Side-chain replacements in a minibinder for an Amycolatopsis NlpC/P60 protein

The target was an NlpC/P60 domain-containing protein from Amycolatopsis, and the sequence used may cover only one domain of it. The site was a surface of loops, with adjoining strands and helices, that mixed aromatic, small polar and charged side chains.

Target sequence: MLSAVMVALFSGVAVQASAAPVDYEQVGDLAHTQYELGKPFVYGAAGPNSFDDSGLVKWCYAQFGVPLPRTATAQYTASRAIPDEQRRKGDLVFSGRSAVGIYYDNGDMVIPLPETGKVSLVTVKDTMTTRTLRR

The starting design was a helical minibinder of 85 residues: QEEEELTEEDELFAHRIYYLLKGGEEPAEDEDADEEEEAALKYAKDEKIYKEMKKLFDEFKAKGGNAEAYKEFMRKLRKFLRENQ

Here is the predicted structure of the unmutated complex.
Amino acid sequence: MLSAVMVALFSGVAVQASAAPVDYEQVGDLAHTQYELGKPFVYGAAGPNSFDDSGLVKWCYAQFGVPLPRTATAQYTASRAIPDEQRRKGDLVFSGRSAVGIYYDNGDMVIPLPETGKVSLVTVKDTMTTRTLRR
Amino acid sequence: QEEEELTEEDELFAHRIYYLLKGGEEPAEDEDADEEEEAALKYAKDEKIYKEMKKLFDEFKAKGGNAEAYKEFMRKLRKFLRENQ
């Protein structure tokens, strides 16, 4: 009799306890893998074979069950500002609202660039801002 | 046919125009904008110039939106702006 009640009580909690929270550092590692693979830049592309900047963000986060809008400006609106000192791997780095990359490590971010024709690893500039999707 | 080399200033300017057009944002004055951003916003507010920049951007997209199309976009943009100074 207690067994039937316990089954009903644990279903919501057990599912949440067994479901890992999104590991945002894995998003950063996935983005860095696209850089290591030399994936090309193509305007309007959102993976898996080619990317623009907001397409890479959307694609990487989608692999971990976090849906994002297609454009950099909408991704800006969907994220929240954080101090640069709190920036972690997987956070977003914006130049204005129209350019977006995924923070990796050591002051570097991953961003597909038309100038290089590929997913690139570049230094974050102090004029850029950090935003996060982490809760 | 020999390709025309772009200066670092030309590349920075084209970079800002690319992101302006990519974002679809209306130009906005920003007290923190650097000199290249202010110049790009100024051109974007000129309706005749903005229309041509948008046309060149549409051509970039139509040519596949890749690095090669981007180089052509930058060269055409520089030529147009120099001819309209």

All structures and binding outcomes here were computational estimates, and none was measured. Each step was built on the running best and compared with it, and every replacement was in the binder.

In the starting model, the binder's first helix presented H15 to target E115, Y18 to target Y43 and P114, and Y19 to target S98 and A99. Binder K22 reached target Y43, D53 and S98. F57, F60 and K61 of the third helix also lay against target Y43, and G65 in the following loop hydrogen-bonded to it, backbone to backbone. Y70, on the fourth helix, rested on target P114 and E115.

Step 1, K22T, gave a poorer predicted binder. The lysine had lain along target Y43, formed a salt bridge with target D53 and hydrogen-bonded to the backbone of target S98. Threonine kept only the contact with Y43, and the binder shifted on the target. A short, neutral side chain probably could not replace a long one that carried a positive charge out to the aspartate. The starting design remained the running best.

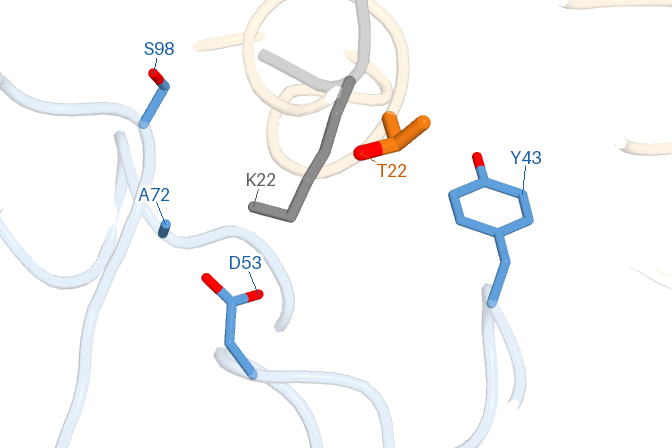
K22T near target Y43, D53 and S98, with the old side chain in gray, the new one in orange and target residues in blue. Here and below, any dashes link polar atoms that lie close in one sampled model; only those that persist from model to model count as bonds in the text.

Step 2 was F57Y, and computed binding went down sharply. The phenylalanine in the third helix had packed against target Y43, whereas the tyrosine hardly reached it, and binder K22 lost its packing there too. The only chemical difference was a hydroxyl, which suggested that this spot had no room or no partner for a polar ring tip. The replacement was dropped.

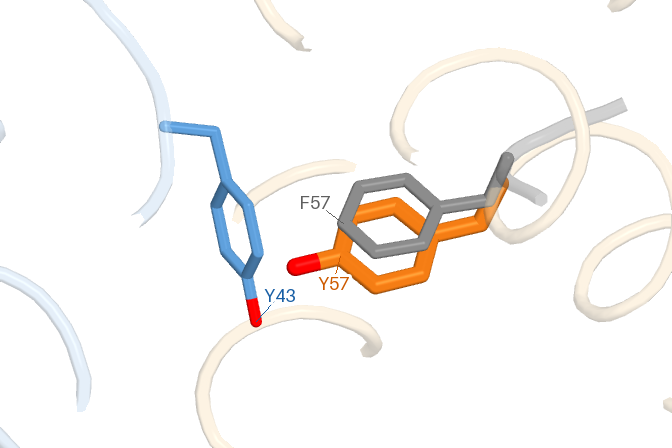
F57Y beside target Y43.

Step 3 combined F57A+Y70K, for a large predicted loss. Alanine removed the ring that had met target Y43, and lysine put a flexible, charged chain where a ring had covered target P114 and E115. The variant could not be placed reliably on the target, so there were no new contacts to read. This step alone could not divide the loss between the replacements, and neither was kept.

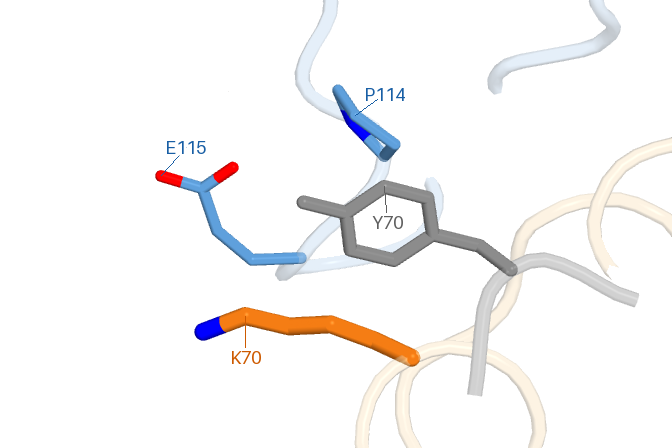
Y70K with target P114 and E115.

In step 4, Y19H+F57L was predicted to bind much worse. Binder Y19 had lain against target S98 and A99, with a backbone hydrogen bond to S98, and histidine offered a smaller, more polar ring. Leucine kept position 57 hydrophobic but gave up the flat face next to target Y43. No dependable binding arrangement emerged. Either change, or both, could have been responsible, and the pair was discarded.

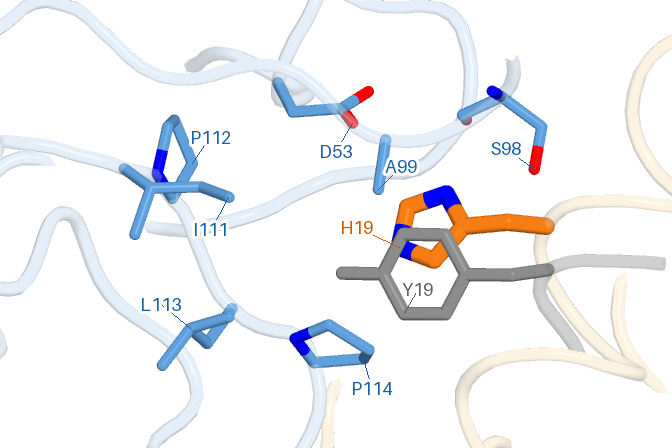
Y19H among target D53, S98, A99, L113 and P114.

Step 5 was Y70K alone, and the predicted effect was strongly negative. Without the tyrosine against target P114 and E115, the model again failed to settle on a position for the binder. Lysine might seem a natural partner for glutamate, but aromatic rings stack well on proline, and that packing probably mattered more. Y70K was therefore enough to cause a loss like that of step 3, which left the effect of F57A unknown. It was not kept.

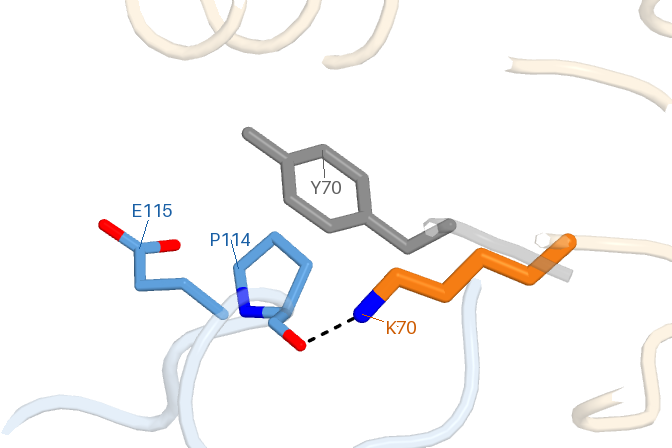
Y70K next to target P114 and E115.

With Y70M in step 6, computed binding went down. Methionine still packed against target P114 but lost the tyrosine's contact with target E115. Unlike lysine, it left a defined complex, consistent with a nonpolar chain doing part of the ring's job while covering less of the loop. The starting design was still the running best.

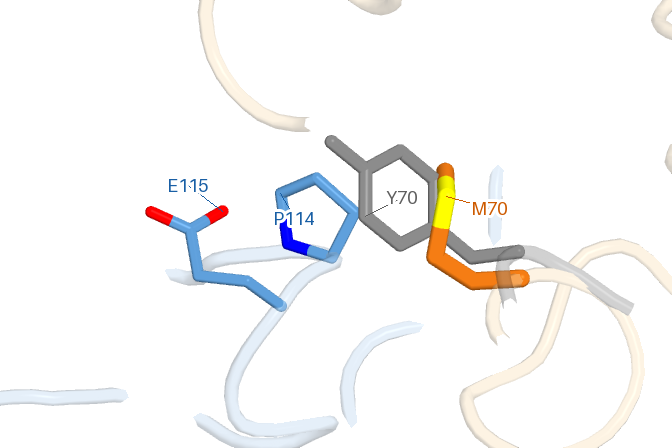
Y70M against target P114 and E115.

Step 7, L41I, gave a better predicted binder. Position 41 lay in the second helix, and neither side chain made a lasting contact with the target. The differences appeared elsewhere: binder K22 gained a backbone hydrogen bond to target Y43, binder D30 packed against target G96, and binder E37 hydrogen-bonded to target S95. The branching of isoleucine close to the backbone may have adjusted how the helix and the preceding loop sat, although the contacts did not establish this. L41I was carried forward in the new running best.

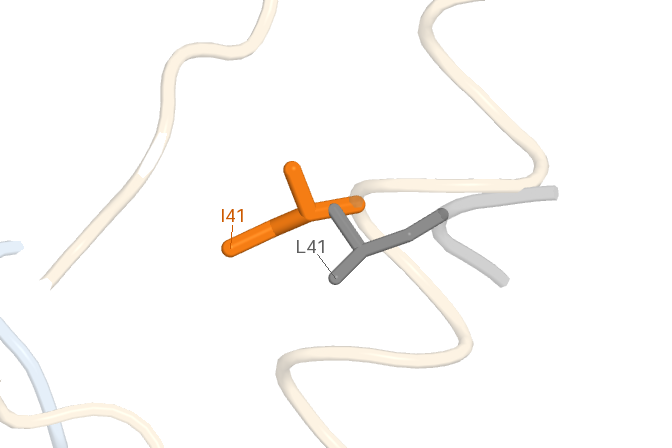
L41I, with no target residue close enough to be drawn.

Step 8, A67G, left computed binding about the same. The alanine in the fourth helix had only grazed target F41, P114 and G117, and glycine did likewise. The methyl group apparently contributed little at this edge of the interface. The running best kept A67.

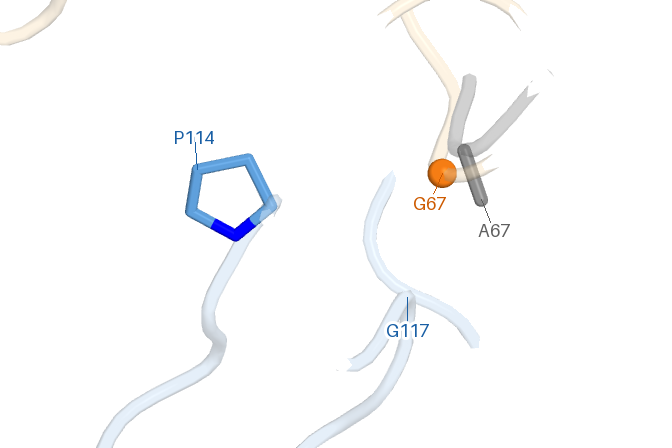
A67G near target P114 and G117.

Step 9 paired E37Y+A67M, and the result was a predicted loss. Methionine did pack against target E115, T116 and G117, and binder Y19 made a backbone hydrogen bond to target S98. However, tyrosine at 37 gave up the glutamate's hydrogen bond to target S95 and only brushed target S98. In the first helix, H15 lost its packing on target E115, while Y18 lost its packing and K22 its backbone hydrogen bond with target Y43. New contacts at the edge seemed to have come at the expense of central ones, though neither replacement could be singled out. Both were dropped.

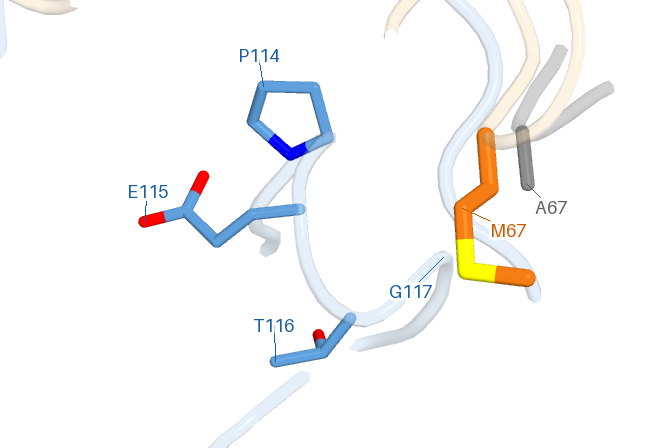
A67M beside target P114, E115, T116 and G117.

For E9K in step 10, the predicted effect was neutral. Neither the glutamate nor the lysine, early in the first helix, stayed in touch with the target, so the charge reversal probably had nothing to act on. The running best was unchanged.

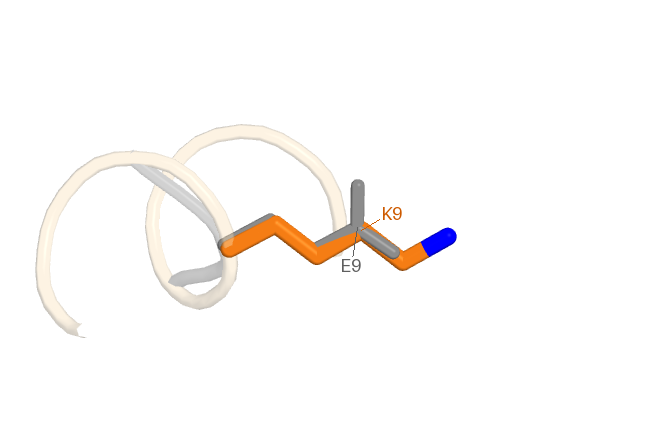
E9K, with no target residue within drawing distance.

Step 11, K22F+F57K, produced a much poorer predicted binder. Phenylalanine at 22 could supply neither the salt bridge to target D53 nor the side-chain hydrogen bond to target S98, and lysine at 57 put a charge where a nonpolar ring had met target Y43. The model found no trustworthy placement. Trading a ring and a charge between these positions evidently did not preserve their roles, but their separate effects were unresolved. The pair was not kept.

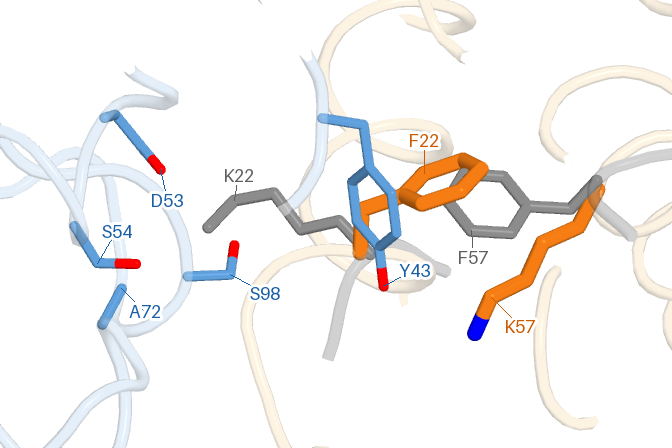
K22F and F57K around target Y43, D53 and S98.

In step 12, K22F+Y70F sent computed binding far down. Position 22 again lost the charge that had paired with target D53, while position 70 kept its ring for target P114 and E115 and lost just the hydroxyl. The binder's position on the target became uncertain. K22F was the more drastic change and was shared with step 11, which made it the likelier cause, but Y70F was not tested alone. Both were set aside.

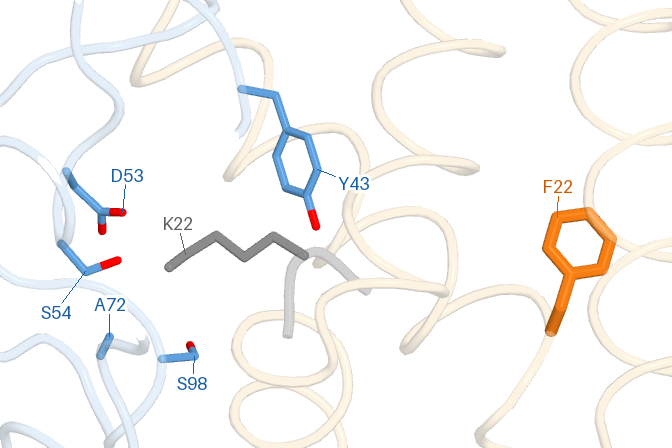
K22F near target Y43, D53 and S98, with the variant laid onto the earlier design's pose.

Step 13, Y19W, was predicted to bind about as well as the running best. The tyrosine had packed against target S98 and A99. The larger tryptophan spread over target D53, A99, L113 and P114 and hydrogen-bonded to target E115. Binder Y18 also gained packing on target F41, and binder D34 a hydrogen bond to target T127. Against this, binder D30 lost a salt bridge with target R97, and binder R16 came close to the like-charged target K125. The gains and losses may have cancelled, and the tryptophan was not adopted.

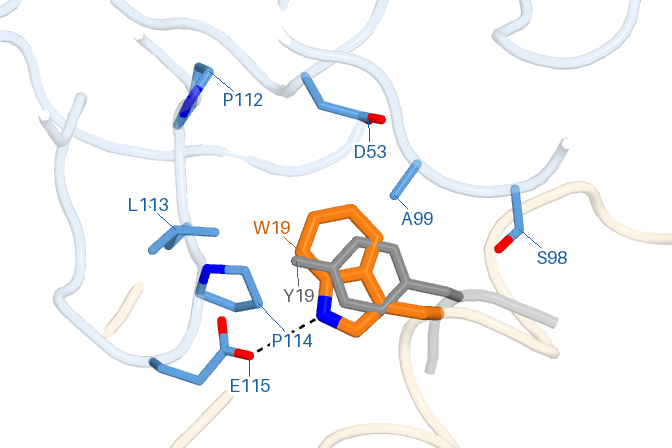
Y19W among target D53, S98, A99, L113, P114 and E115.

Step 14 was D32K, and its predicted effect was negative. The aspartate, in the acidic loop between the first and second helices, had hydrogen-bonded to target Y76 and packed against Y76 and G96. Lysine made only glancing contact with target D126 and T127. Binder D30 lost its packing on target G96, H15 its packing on target E115, and K22 its backbone hydrogen bond to target Y43. A short carboxylate can accept a hydrogen bond from a tyrosine hydroxyl, as a lysine's charged tip cannot, and this probably helped to seat the loop. D32 stayed.

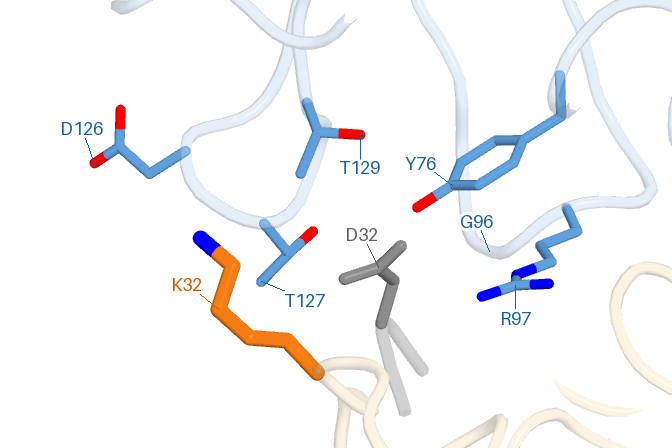
D32K with target Y76, G96, D126 and T127.

Step 15, Y70N, brought a large predicted loss. The tyrosine's packing on target P114 and E115 gave way to a complex that could not be modelled with confidence. Asparagine can form hydrogen bonds but is short and polar, so it probably offered too little surface to the proline. It was discarded.

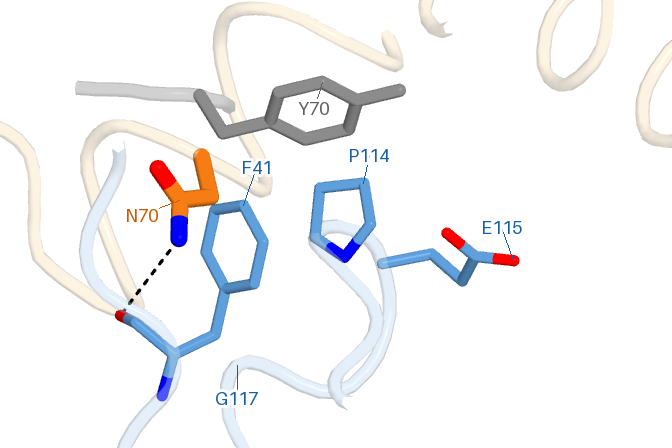
Y70N near target F41, P114, E115 and G117.

Y70R, in step 16, was predicted to bind far worse. Arginine had length, a flat end group and a charge opposite to that of target E115, yet no reliable complex resulted. Together with lysine, asparagine and methionine, this suggested that covering target P114 called for a broad, largely nonpolar face more than for a charged or polar tip. The running best retained Y70.

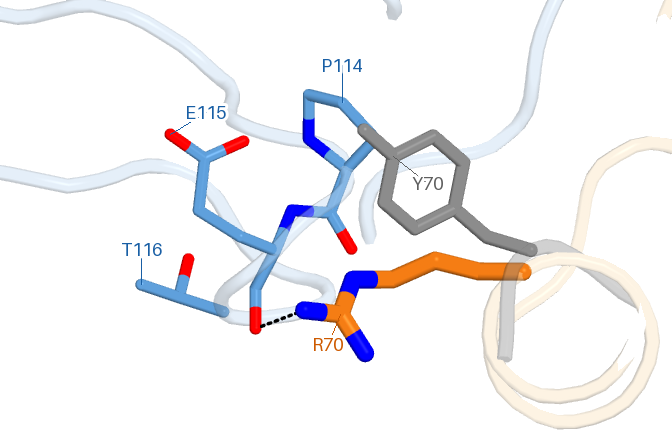
Y70R beside target P114, E115 and T116.

In step 17, Y18F lowered computed binding. The tyrosine in the first helix had touched both target Y43 and P114, whereas phenylalanine kept only P114. Binder H15 gained a hydrogen bond to target E115, which did not compensate. The hydroxyl may have extended or oriented the ring enough to reach Y43, the opposite of the preference seen at position 57. Y18 was retained.

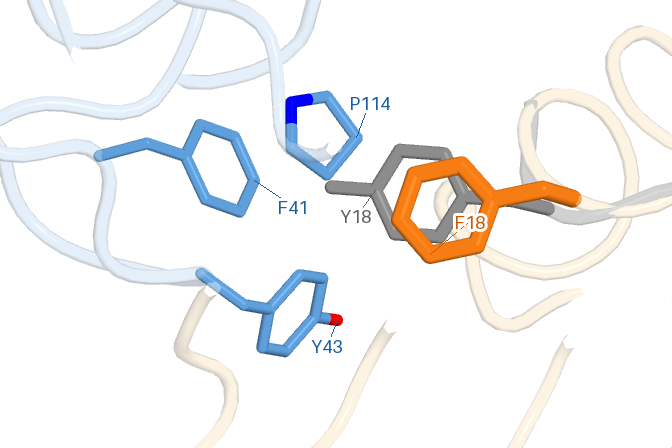
Y18F with target F41, Y43 and P114.

Step 18 combined Y19F+K54M, for a predicted gain. Phenylalanine kept the contact with target A99 and gave up that with target S98, while position 54 in the third helix had no persistent target contact as either lysine or methionine. Binder Y18 gained packing on target F41, binder D34 hydrogen-bonded to target T127, and binder R16 approached the like-charged target K125. These same shifts had accompanied the neutral Y19W, so they did not explain the gain by themselves. A less polar ring may have suited A99, or methionine may have steadied the binder's fold, and neither was tested alone. Both were carried forward in the new running best.

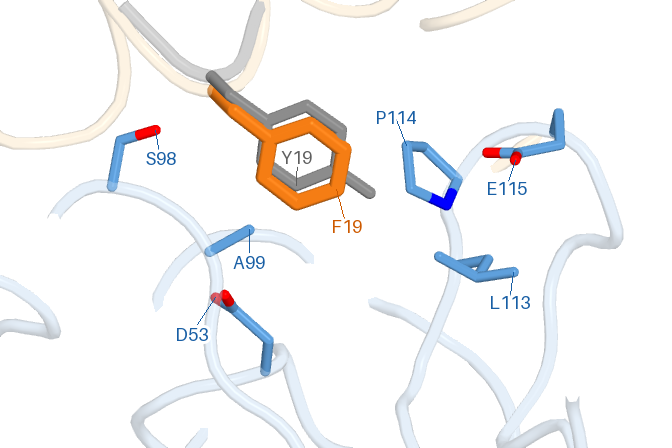
Y19F among target S98, A99, L113 and P114.

With D32P in step 19, computed binding went down steeply. Proline lost the aspartate's hydrogen bond to target Y76 and its packing on Y76 and G96, and found no stable partner. Binder D30 again left target G96, and binder K22 lost its backbone hydrogen bond to target Y43. Binder F19 gained a backbone hydrogen bond to target S98 and binder R16 moved away from target K125, but these did not make up the difference. As with lysine, the carboxylate was gone, and proline's rigid backbone may also have reshaped the loop. The replacement was dropped.

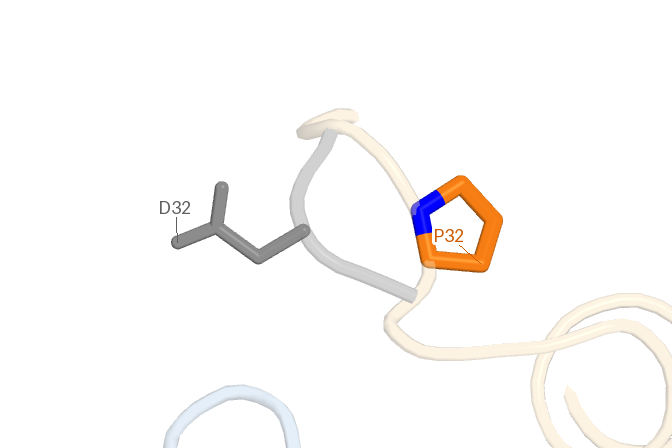
D32P, with the old binder laid onto the new pose and no target residue close enough to be drawn.

The overall best was the design from step 18, carrying Y19F+L41I+K54M. It was predicted to bind much better than the starting design, with a confidently modelled interface.

Final sequence: QEEEELTEEDELFAHRIYFLLKGGEEPAEDEDADEEEEAAIKYAKDEKIYKEMMKLFDEFKAKGGNAEAYKEFMRKLRKFLRENQ

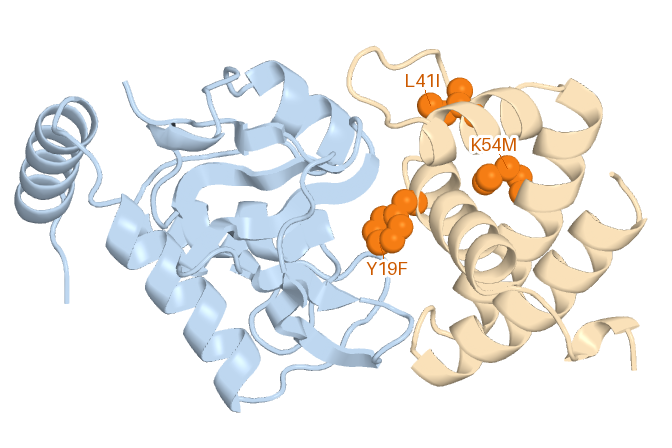
The whole final complex, with the target in pale blue, the binder in pale orange and the side chains that differ from the start as orange spheres.

The predictions favored a binder that surrounded target Y43 with Y18, K22, F57, F60 and K61 and met its backbone with G65, although the last three were never varied. They favored tyrosine at 18, phenylalanine at 57, and a long, positive side chain at 22 to reach target D53 and the backbone of target S98. Over target P114 and E115, tyrosine at 70 was preferred to every alternative tried. Next to target A99, position 19 accepted large aromatic side chains, with phenylalanine doing best in the company of M54. Along the acidic loop and second helix, the favored design used D32 for target Y76, supported by D30 at target R97, D34 at target T127 and E37 at target S95.

The predictions argued against charged or small polar side chains at 70, a ring hydroxyl at 57, removing the lysine at 22, and lysine or proline at 32. Extra contacts did not reliably raise computed binding when established ones were lost. The predicted gains came with keeping those anchors and making modest hydrophobic replacements around them, including isoleucine at 41, away from the target surface.